The target is a thioredoxin family protein from Alicyclobacillus herbarius: MIRDVDEATLNFLLGSAGEGVVLFLHTPLCGTCQLERKMVNIACEALPNKPTVYGCNLNLIPHLAQAWQVTSVPCLLFWSHGKPEDRVYAFHSVMWVVENLHRWLLGSELTFSTTEK

The starting design is an 80-residue minibinder: MEFERPLEEMEEFLEQFNDEDDIKLLKEFAEFYIEYPKRLFKKVKESGGSEEKLKYYAEMIENFAKVAAKILEKIREIES

The predicted pose of the binder on its target:
């Protein structure tokens, strides 16, 4: 599920994140963000570890939006190793979102059971 | 590797979907539960996986089908 957080909580998460964190960047006036939010909620529910994605109102963090060069909302952004490692702006399907979250958070394609090294 | 969620939690999760515009997403959600464990079973079979591992994914197919049925019930509630 998406968990909406304020800037203080976001900064704590980014400062303490080891393996990485996924952000859902939105604004209140974004007409399509509600649909994509539901897509992300479904994708999190479908994954084996049911990861949390952190929802961030971009209007409340304009300096981070600028620093990260976020050009549009909704944006699904993978933060790892102290920086934005990847991002997507197109939400093609629920399966597309599942595959991106799996690749980012579990490090493999949609096979979940791999023991690859 | 547990993909199973209690059906009660799934019902609660599904409460956020109540609009005809949600039906497409719910169909994709159900399709995931139907097709994903079949993909896993096929990949394990093609890679020569153990009989025990194949049995695990066969059971996942059955369990995920129950979740898919709950999602399909939600779609019919919206359509009614």
């Amino acid at each position: 599920m998406i968990r909406d957080v304020d800037e203080a909580t976001l900064n704590f998460l980014l400062g303490s994140a080891g393996e990485g964190v996924v952000l859902f960047l939105h604004t209140p006036l974004c007409g399509t963000c509600q649909l994509e939010r539901k897509m992300v909620n479904i994708a999190c529910e479908a994954l084996p570890n049911k990861p949390t994605v952190y929802g961030c109102n971009l209007n409340l963090i304009p300096h981070l939006a600028q620093a990260w060069q976020v050009t549009s909302v909704p944006c699904l952004l993978f933060w790892s190793h102290g920086k934005p490692e990847d991002r997507v702006y197109a939400f093609h399907s629920v399966m597309w979102v599942v595959e991106n979250l799996h690749r980012w958070l579990l490090g493999s394609e949609l096979t979940f059971s791999t023991t690859e090294k | 590797m547990e993909f199973e969620r209690p059906l009660e939690e799934m019902e609660e999760f599904l409460e956020q979907f109540n609009d005809e515009d949600d039906i497409k997403l719910l169909k994709e959600f159900a399709e995931f539960y139907i097709e994903y464990p079949k993909r896993l079973f096929k990949k394990v079979k093609e890679s020569g996986g153990s009989e025990e591992k194949l049995k695990y994914y066969a059971e996942m197919i059955e369990n995920f089908a129950k979740v898919a049925a709950k999602i399909l019930e939600k779609i019919r509630e919206i359509e009614s």

The binder's first two helices lie against a largely helical site that includes target Ile42, Ala46, Val94 and Met95, alongside charged Lys38 and Glu45. All structures and outcomes here are computed predictions, untested by experiment.

## Design 1

Binder proline 6, without a steady target contact, changes to glutamate, and tyrosine 33, which grazes target Glu45 and Ala46, to leucine. This variant is the stronger predicted binder and replaces the start as the incumbent. Neither new residue makes steady contact, but the pose shifts and binder Asp19 gains a salt bridge to target Lys38. The benefit may be indirect and cannot be assigned to either substitution.

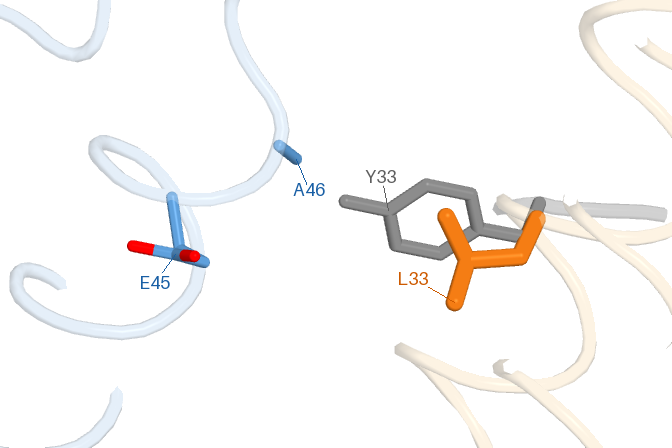
Tyrosine 33 (gray) to leucine (orange), with target Glu45 and Ala46 (blue). In every panel, a dashed line is a polar contact in that particular model; some don't hold up in repeat predictions, and the text doesn't count them.

## Design 2

Binder methionine 10, which rests against target Glu45, changes to arginine. On this prediction, binding would be far weaker, so the incumbent stays. Despite its complementary charge, Arg10 only brushes Glu45, and binder Asp19 loses its salt bridge. Packing may matter more here than charge.

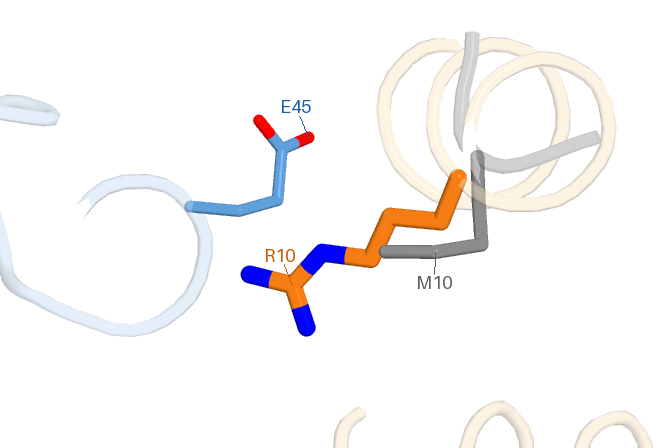
Methionine 10 to arginine, with target Glu45.

## Design 3

Binder phenylalanine 17, lying against target Lys38 and Ile42, changes to methionine, and aspartate 19, paired with Lys38, to glutamate. Engineered into the incumbent, these substitutions greatly loosen predicted binding. In a shifted pose, Met17 scarcely reaches Ile42, Glu19 has no steady partner, and binder Gln16 loses its hydrogen bond to target Asn41. Either substitution could be responsible.

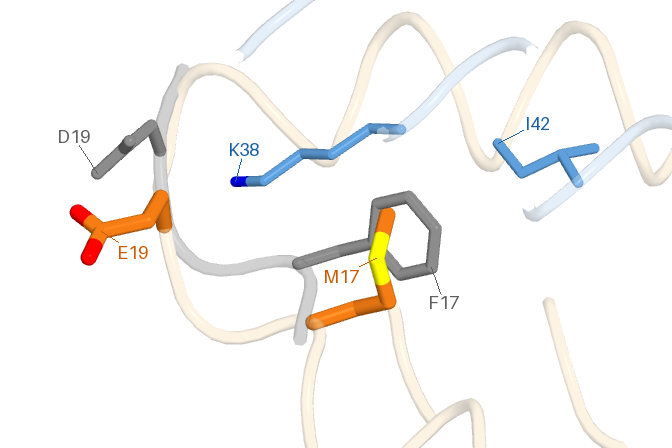
Phenylalanine 17 to methionine and aspartate 19 to glutamate, with target Lys38 and Ile42.

## Design 4

Binder glutamate 35, which lacks a stable target contact, changes to arginine. With this substitution, the binder is expected to bind about as before, and the incumbent stays. Arg35 is also unengaged, which may explain the tolerance. Binder Arg39 gains contact with target Phe112 and a salt bridge to target Glu116, without evident benefit.

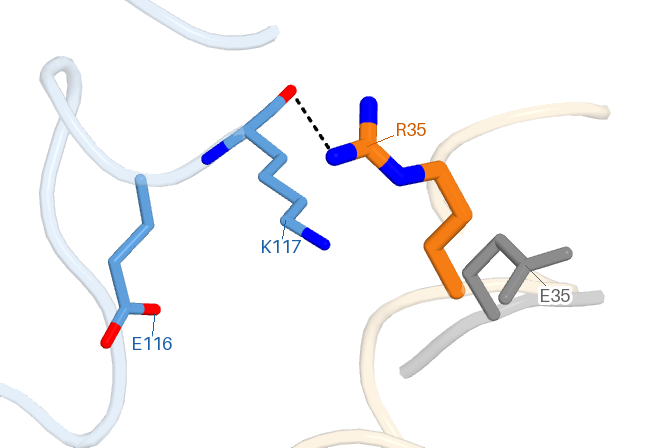
Glutamate 35 to arginine, with target Glu116 and Lys117.

## Design 5

Binder phenylalanine 13, nestled among target Met1, Asn41, Ile42 and Glu45, changes to tyrosine. The variant is a much weaker predicted binder than the incumbent. It cannot be placed reliably on the target, perhaps because the added hydroxyl lacks room or a hydrogen-bond partner.

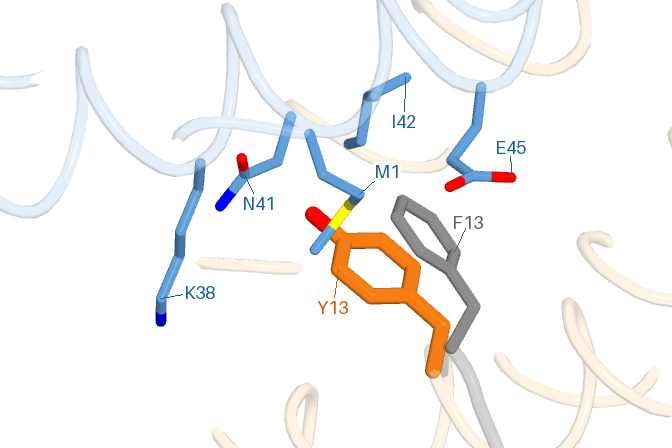
Phenylalanine 13 to tyrosine, with target Met1, Asn41, Ile42 and Glu45.

## Design 6

Binder glutamate 28, which touches target Val94 and hydrogen-bonds to its backbone, changes to histidine. As modelled, this would make binding far weaker. The pose becomes uncertain. A carboxylate readily accepts a backbone hydrogen bond, and histidine probably cannot reproduce that geometry.

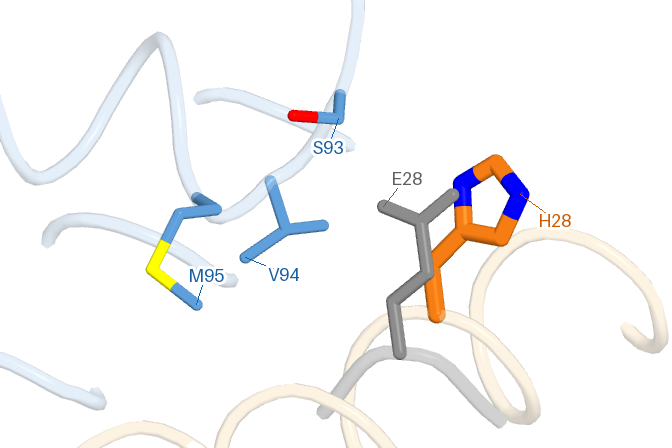
Glutamate 28 to histidine, with target Ser93, Val94 and Met95.

## Design 7

Binder phenylalanine 17, against target Lys38 and Ile42, changes to leucine, and lysine 43, just reaching target Glu109, to histidine. Introduced into the incumbent, the pair sharply loosens computed binding. The binder sits differently, with Leu17 disengaged and His43 grazing target Ser113. Losing the aromatic ring is a plausible cause, though not an isolated one.

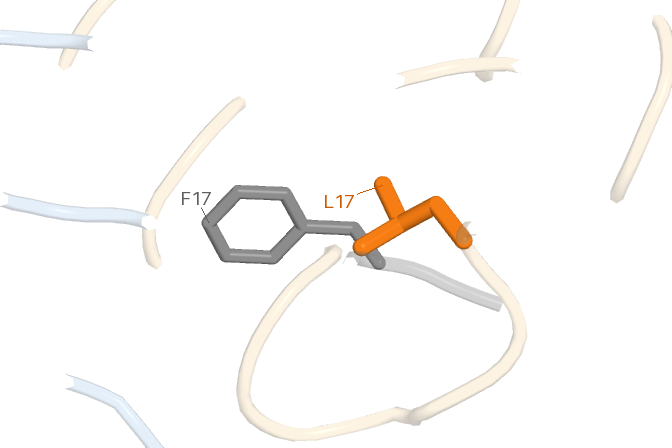
Phenylalanine 17 to leucine, with the old binder overlaid on the new pose.

## Design 8

Binder glutamine 16 and leucine 25 both change to methionine. Gln16 hydrogen-bonds to target Asn41, while Leu25 fits among target Leu35, Lys38, Met39, Ile42 and Val94. With both substitutions, the binder is predicted to bind much more loosely. No dependable pose emerges, which could reflect the missing amide, a poorer fit by flexible Met25, or both.

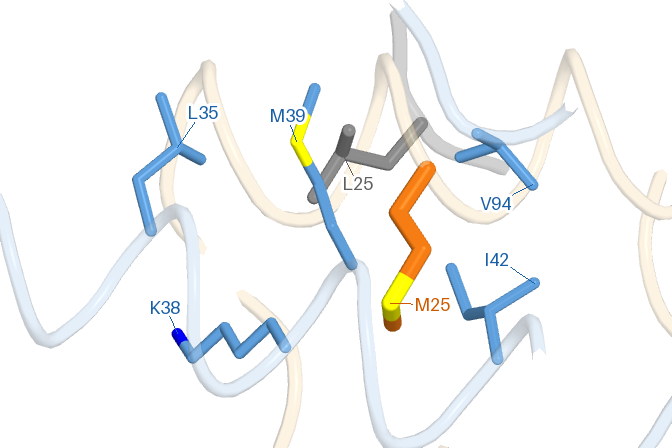
Leucine 25 to methionine, overlaid on the earlier pose, with target Leu35, Lys38, Met39, Ile42 and Val94.

## Design 9

Binder phenylalanine 32, touching target Ala46 and Met95, changes to isoleucine, and tyrosine 36, without steady contact in the incumbent, to glutamine. The variant is by far the weaker predicted binder. Its placement is uncertain, so contacts cannot explain the loss.

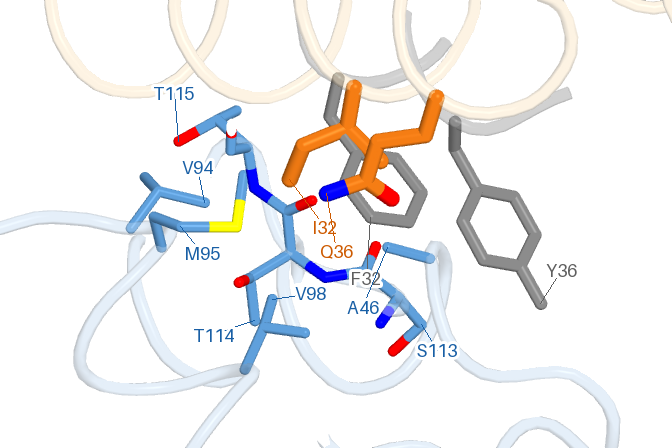
Phenylalanine 32 to isoleucine and tyrosine 36 to glutamine, overlaid on the earlier pose, with target Ala46, Met95 and Ser113.

## Design 10

Binder tyrosine 36, still without a steady partner, changes to methionine. On this prediction, binding would be stronger, and the design becomes the incumbent. Met36 settles against target Phe112, suggesting that a flexible nonpolar chain reaches this ring more easily than tyrosine does.

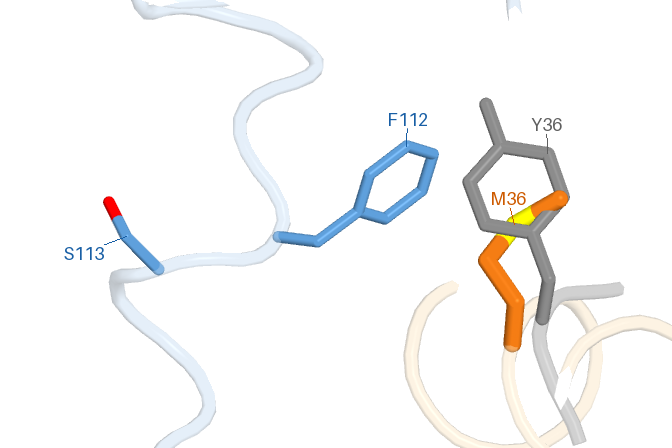
Tyrosine 36 to methionine, with target Phe112 and Ser113.

## Design 11

Binder phenylalanine 29, covering target Ile42, Glu45 and Ala46, and methionine 36, against target Phe112, both change to isoleucine. Built into the incumbent, these substitutions greatly loosen modelled binding. The pose is unresolved, and the shorter, branched side chain may fit poorly at either position.

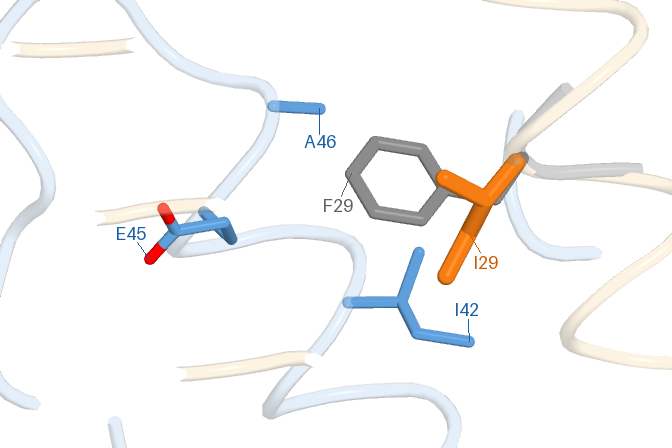
Phenylalanine 29 to isoleucine, overlaid on the earlier pose, with target Ile42, Glu45 and Ala46.

## Design 12

Binder phenylalanine 29, on that same patch, changes to aspartate, and arginine 39, without lasting contact, to lysine. Once these are in place, the binder is expected to bind far more loosely. In a different pose, Asp29 hydrogen-bonds to the backbone of target Val94 and Met95, and Lys39 meets target Phe112. These contacts apparently cannot replace the original packing.

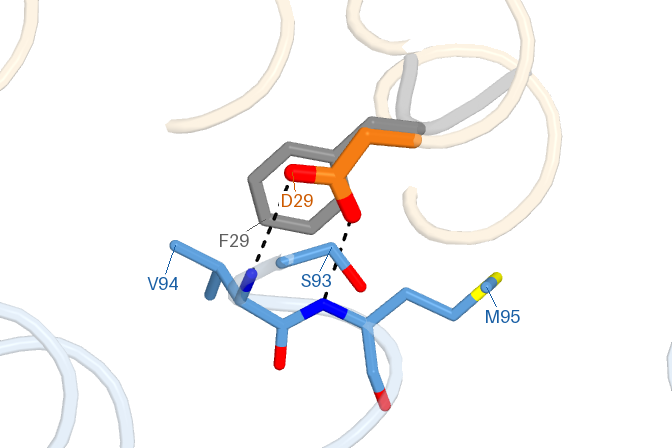
Phenylalanine 29 to aspartate, with the old binder overlaid on the new pose beside target Ser93, Val94 and Met95.

## Design 13

Binder phenylalanine 29, over target Ile42, Glu45 and Ala46, changes to methionine. This variant is a far weaker predicted binder than the incumbent and has no reliable pose. As a single substitution, it suggests that the patch needs the ring's shape as well as its hydrophobicity.

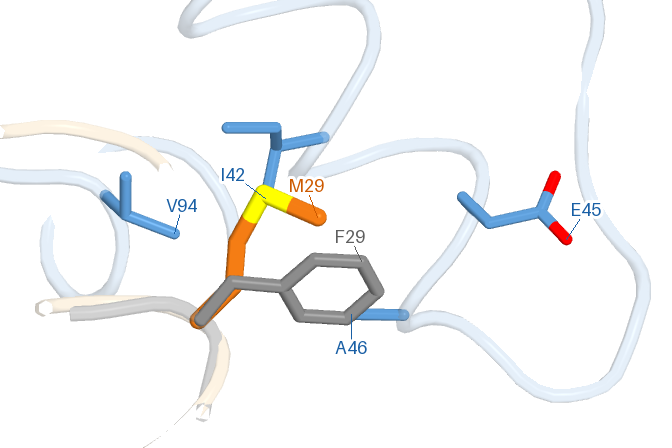
Phenylalanine 29 to methionine, overlaid on the earlier pose, with target Ile42, Glu45 and Ala46.

## Design 14

Binder methionine 10, against target Glu45, changes to glutamate, and lysine 43, now unengaged, to glutamine. By this calculation, binding would be much weaker. The pose shifts, Glu10 lies near Glu45, Gln43 stays unengaged, and binder Asp19 loses its salt bridge. Lost methionine packing is a likely contributor, perhaps worsened by charge repulsion.

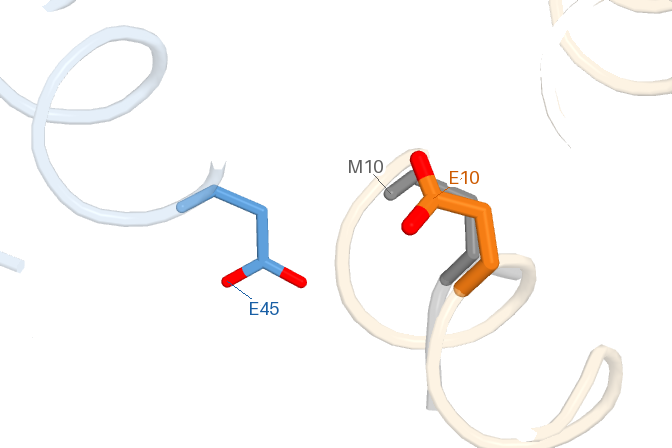
Methionine 10 to glutamate, with target Glu45.

## Design 15

Binder glutamate 28, hydrogen-bonded to the backbone of target Val94, changes to lysine, and phenylalanine 29, over target Ile42, Glu45 and Ala46, to tyrosine. Engineered into the incumbent, the pair severely loosens predicted binding. The pose is uncertain. Lysine's side chain cannot accept the hydrogen bond and tyrosine adds a polar group, so either may contribute.

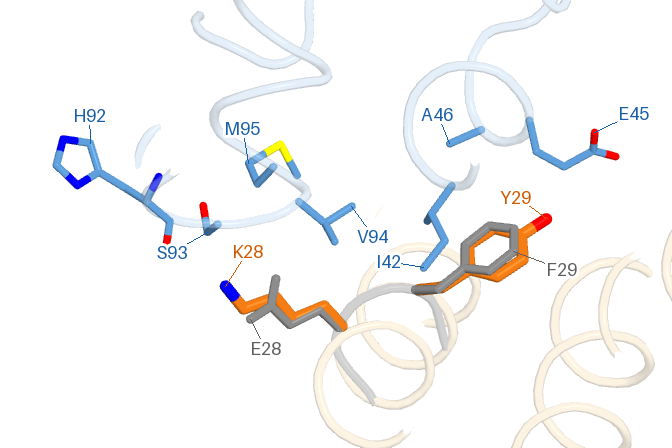
Glutamate 28 to lysine and phenylalanine 29 to tyrosine, overlaid on the earlier pose, with target Ile42, Glu45, Ala46 and Val94.

## Design 16

Binder phenylalanine 32, touching target Ala46, Met95, Val98 and Phe112, and lysine 43, without steady contact, both change to valine. With these substitutions, the binder is predicted to bind more tightly and becomes the incumbent. The pose shifts, seating Val32 against target Val94, Met95 and Val98, and Val43 against target Glu109.

Binder Met10 gains a backbone hydrogen bond to target Glu45, and binder Glu9 meets target Lys50, though close to the like-charged Glu45. Binder Gln16 loses its bond to target Asn41, while binder Phe17 and Asp19 release target Lys38. The new seating apparently outweighs these costs, but neither valine can be credited alone.

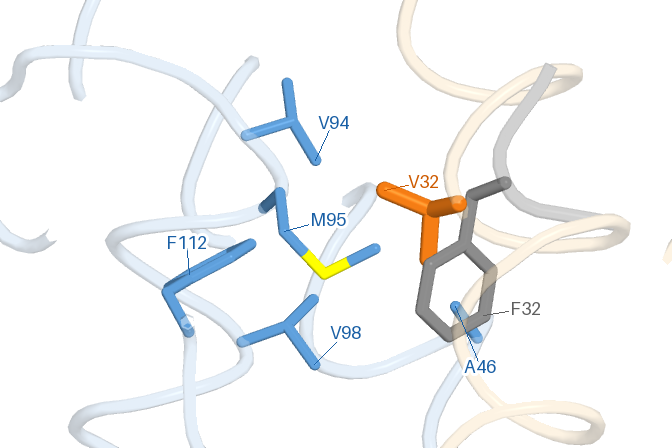
Phenylalanine 32 to valine, with target Ala46, Val94, Met95, Val98 and Phe112.

## Design 17

Binder valine 32, against target Val94, Met95 and Val98, returns to phenylalanine, and arginine 39, against target Phe112, changes to valine. On this prediction, binding would be far weaker. In a different pose, Phe32 meets target Met39, Ile42, Ser93, Val94 and Val97, while Val39 occupies the patch Val32 held. This displacement probably disrupts the fit, though either substitution could drive it.

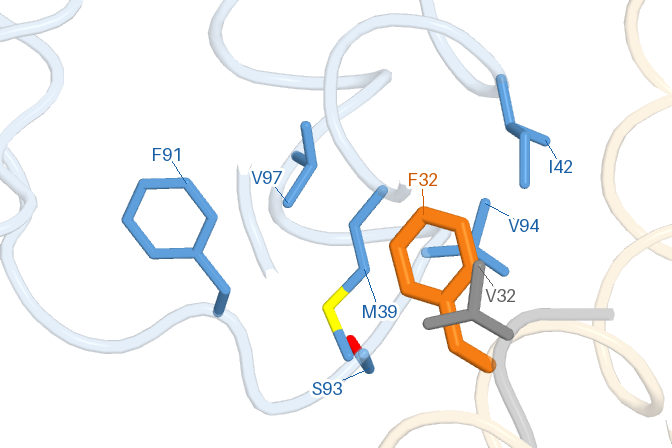
Valine 32 to phenylalanine, with the old binder overlaid on the new pose beside target Met39, Ile42 and Val94.

## The resulting interface

Design 16 is the best overall: MEFERELEEMEEFLEQFNDEDDIKLLKEFAEVLIEMPKRLFKVVKESGGSEEKLKYYAEMIENFAKVAAKILEKIREIES

It carries proline 6 to glutamate, phenylalanine 32 to valine, tyrosine 33 to leucine, tyrosine 36 to methionine and lysine 43 to valine. Its predicted binding is far stronger than that of the starting design.

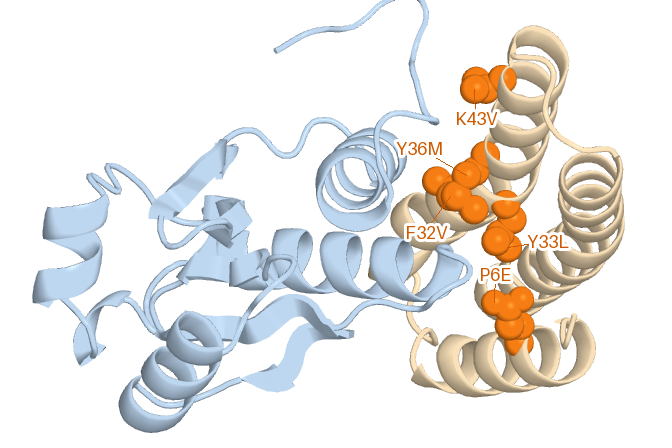
The final complex, with the target pale blue, the binder pale orange and substituted side chains as orange spheres.

The predictions favor phenylalanine at binder positions 13 and 29, around target Ile42 and Glu45, with methionine at 10 against Glu45 and glutamate at 28 accepting a hydrogen bond from the backbone of target Val94. Single substitutions support each choice. Binder Phe17 and Leu25 also appear worth keeping, although that evidence comes from paired substitutions.

Farther along the second helix, they favor nonaromatic, nonpolar side chains. Binder Val32, Leu33 and Met36 together cover target Ala46, Leu47, Val94, Met95, Val98 and Leu110, and binder Val43 touches target Glu109. Of these, only Met36 shows a benefit in isolation. The predictions argue against arginine or glutamate at binder position 10, tyrosine at 13, histidine at 28, and even a hydrophobic replacement such as methionine at 29.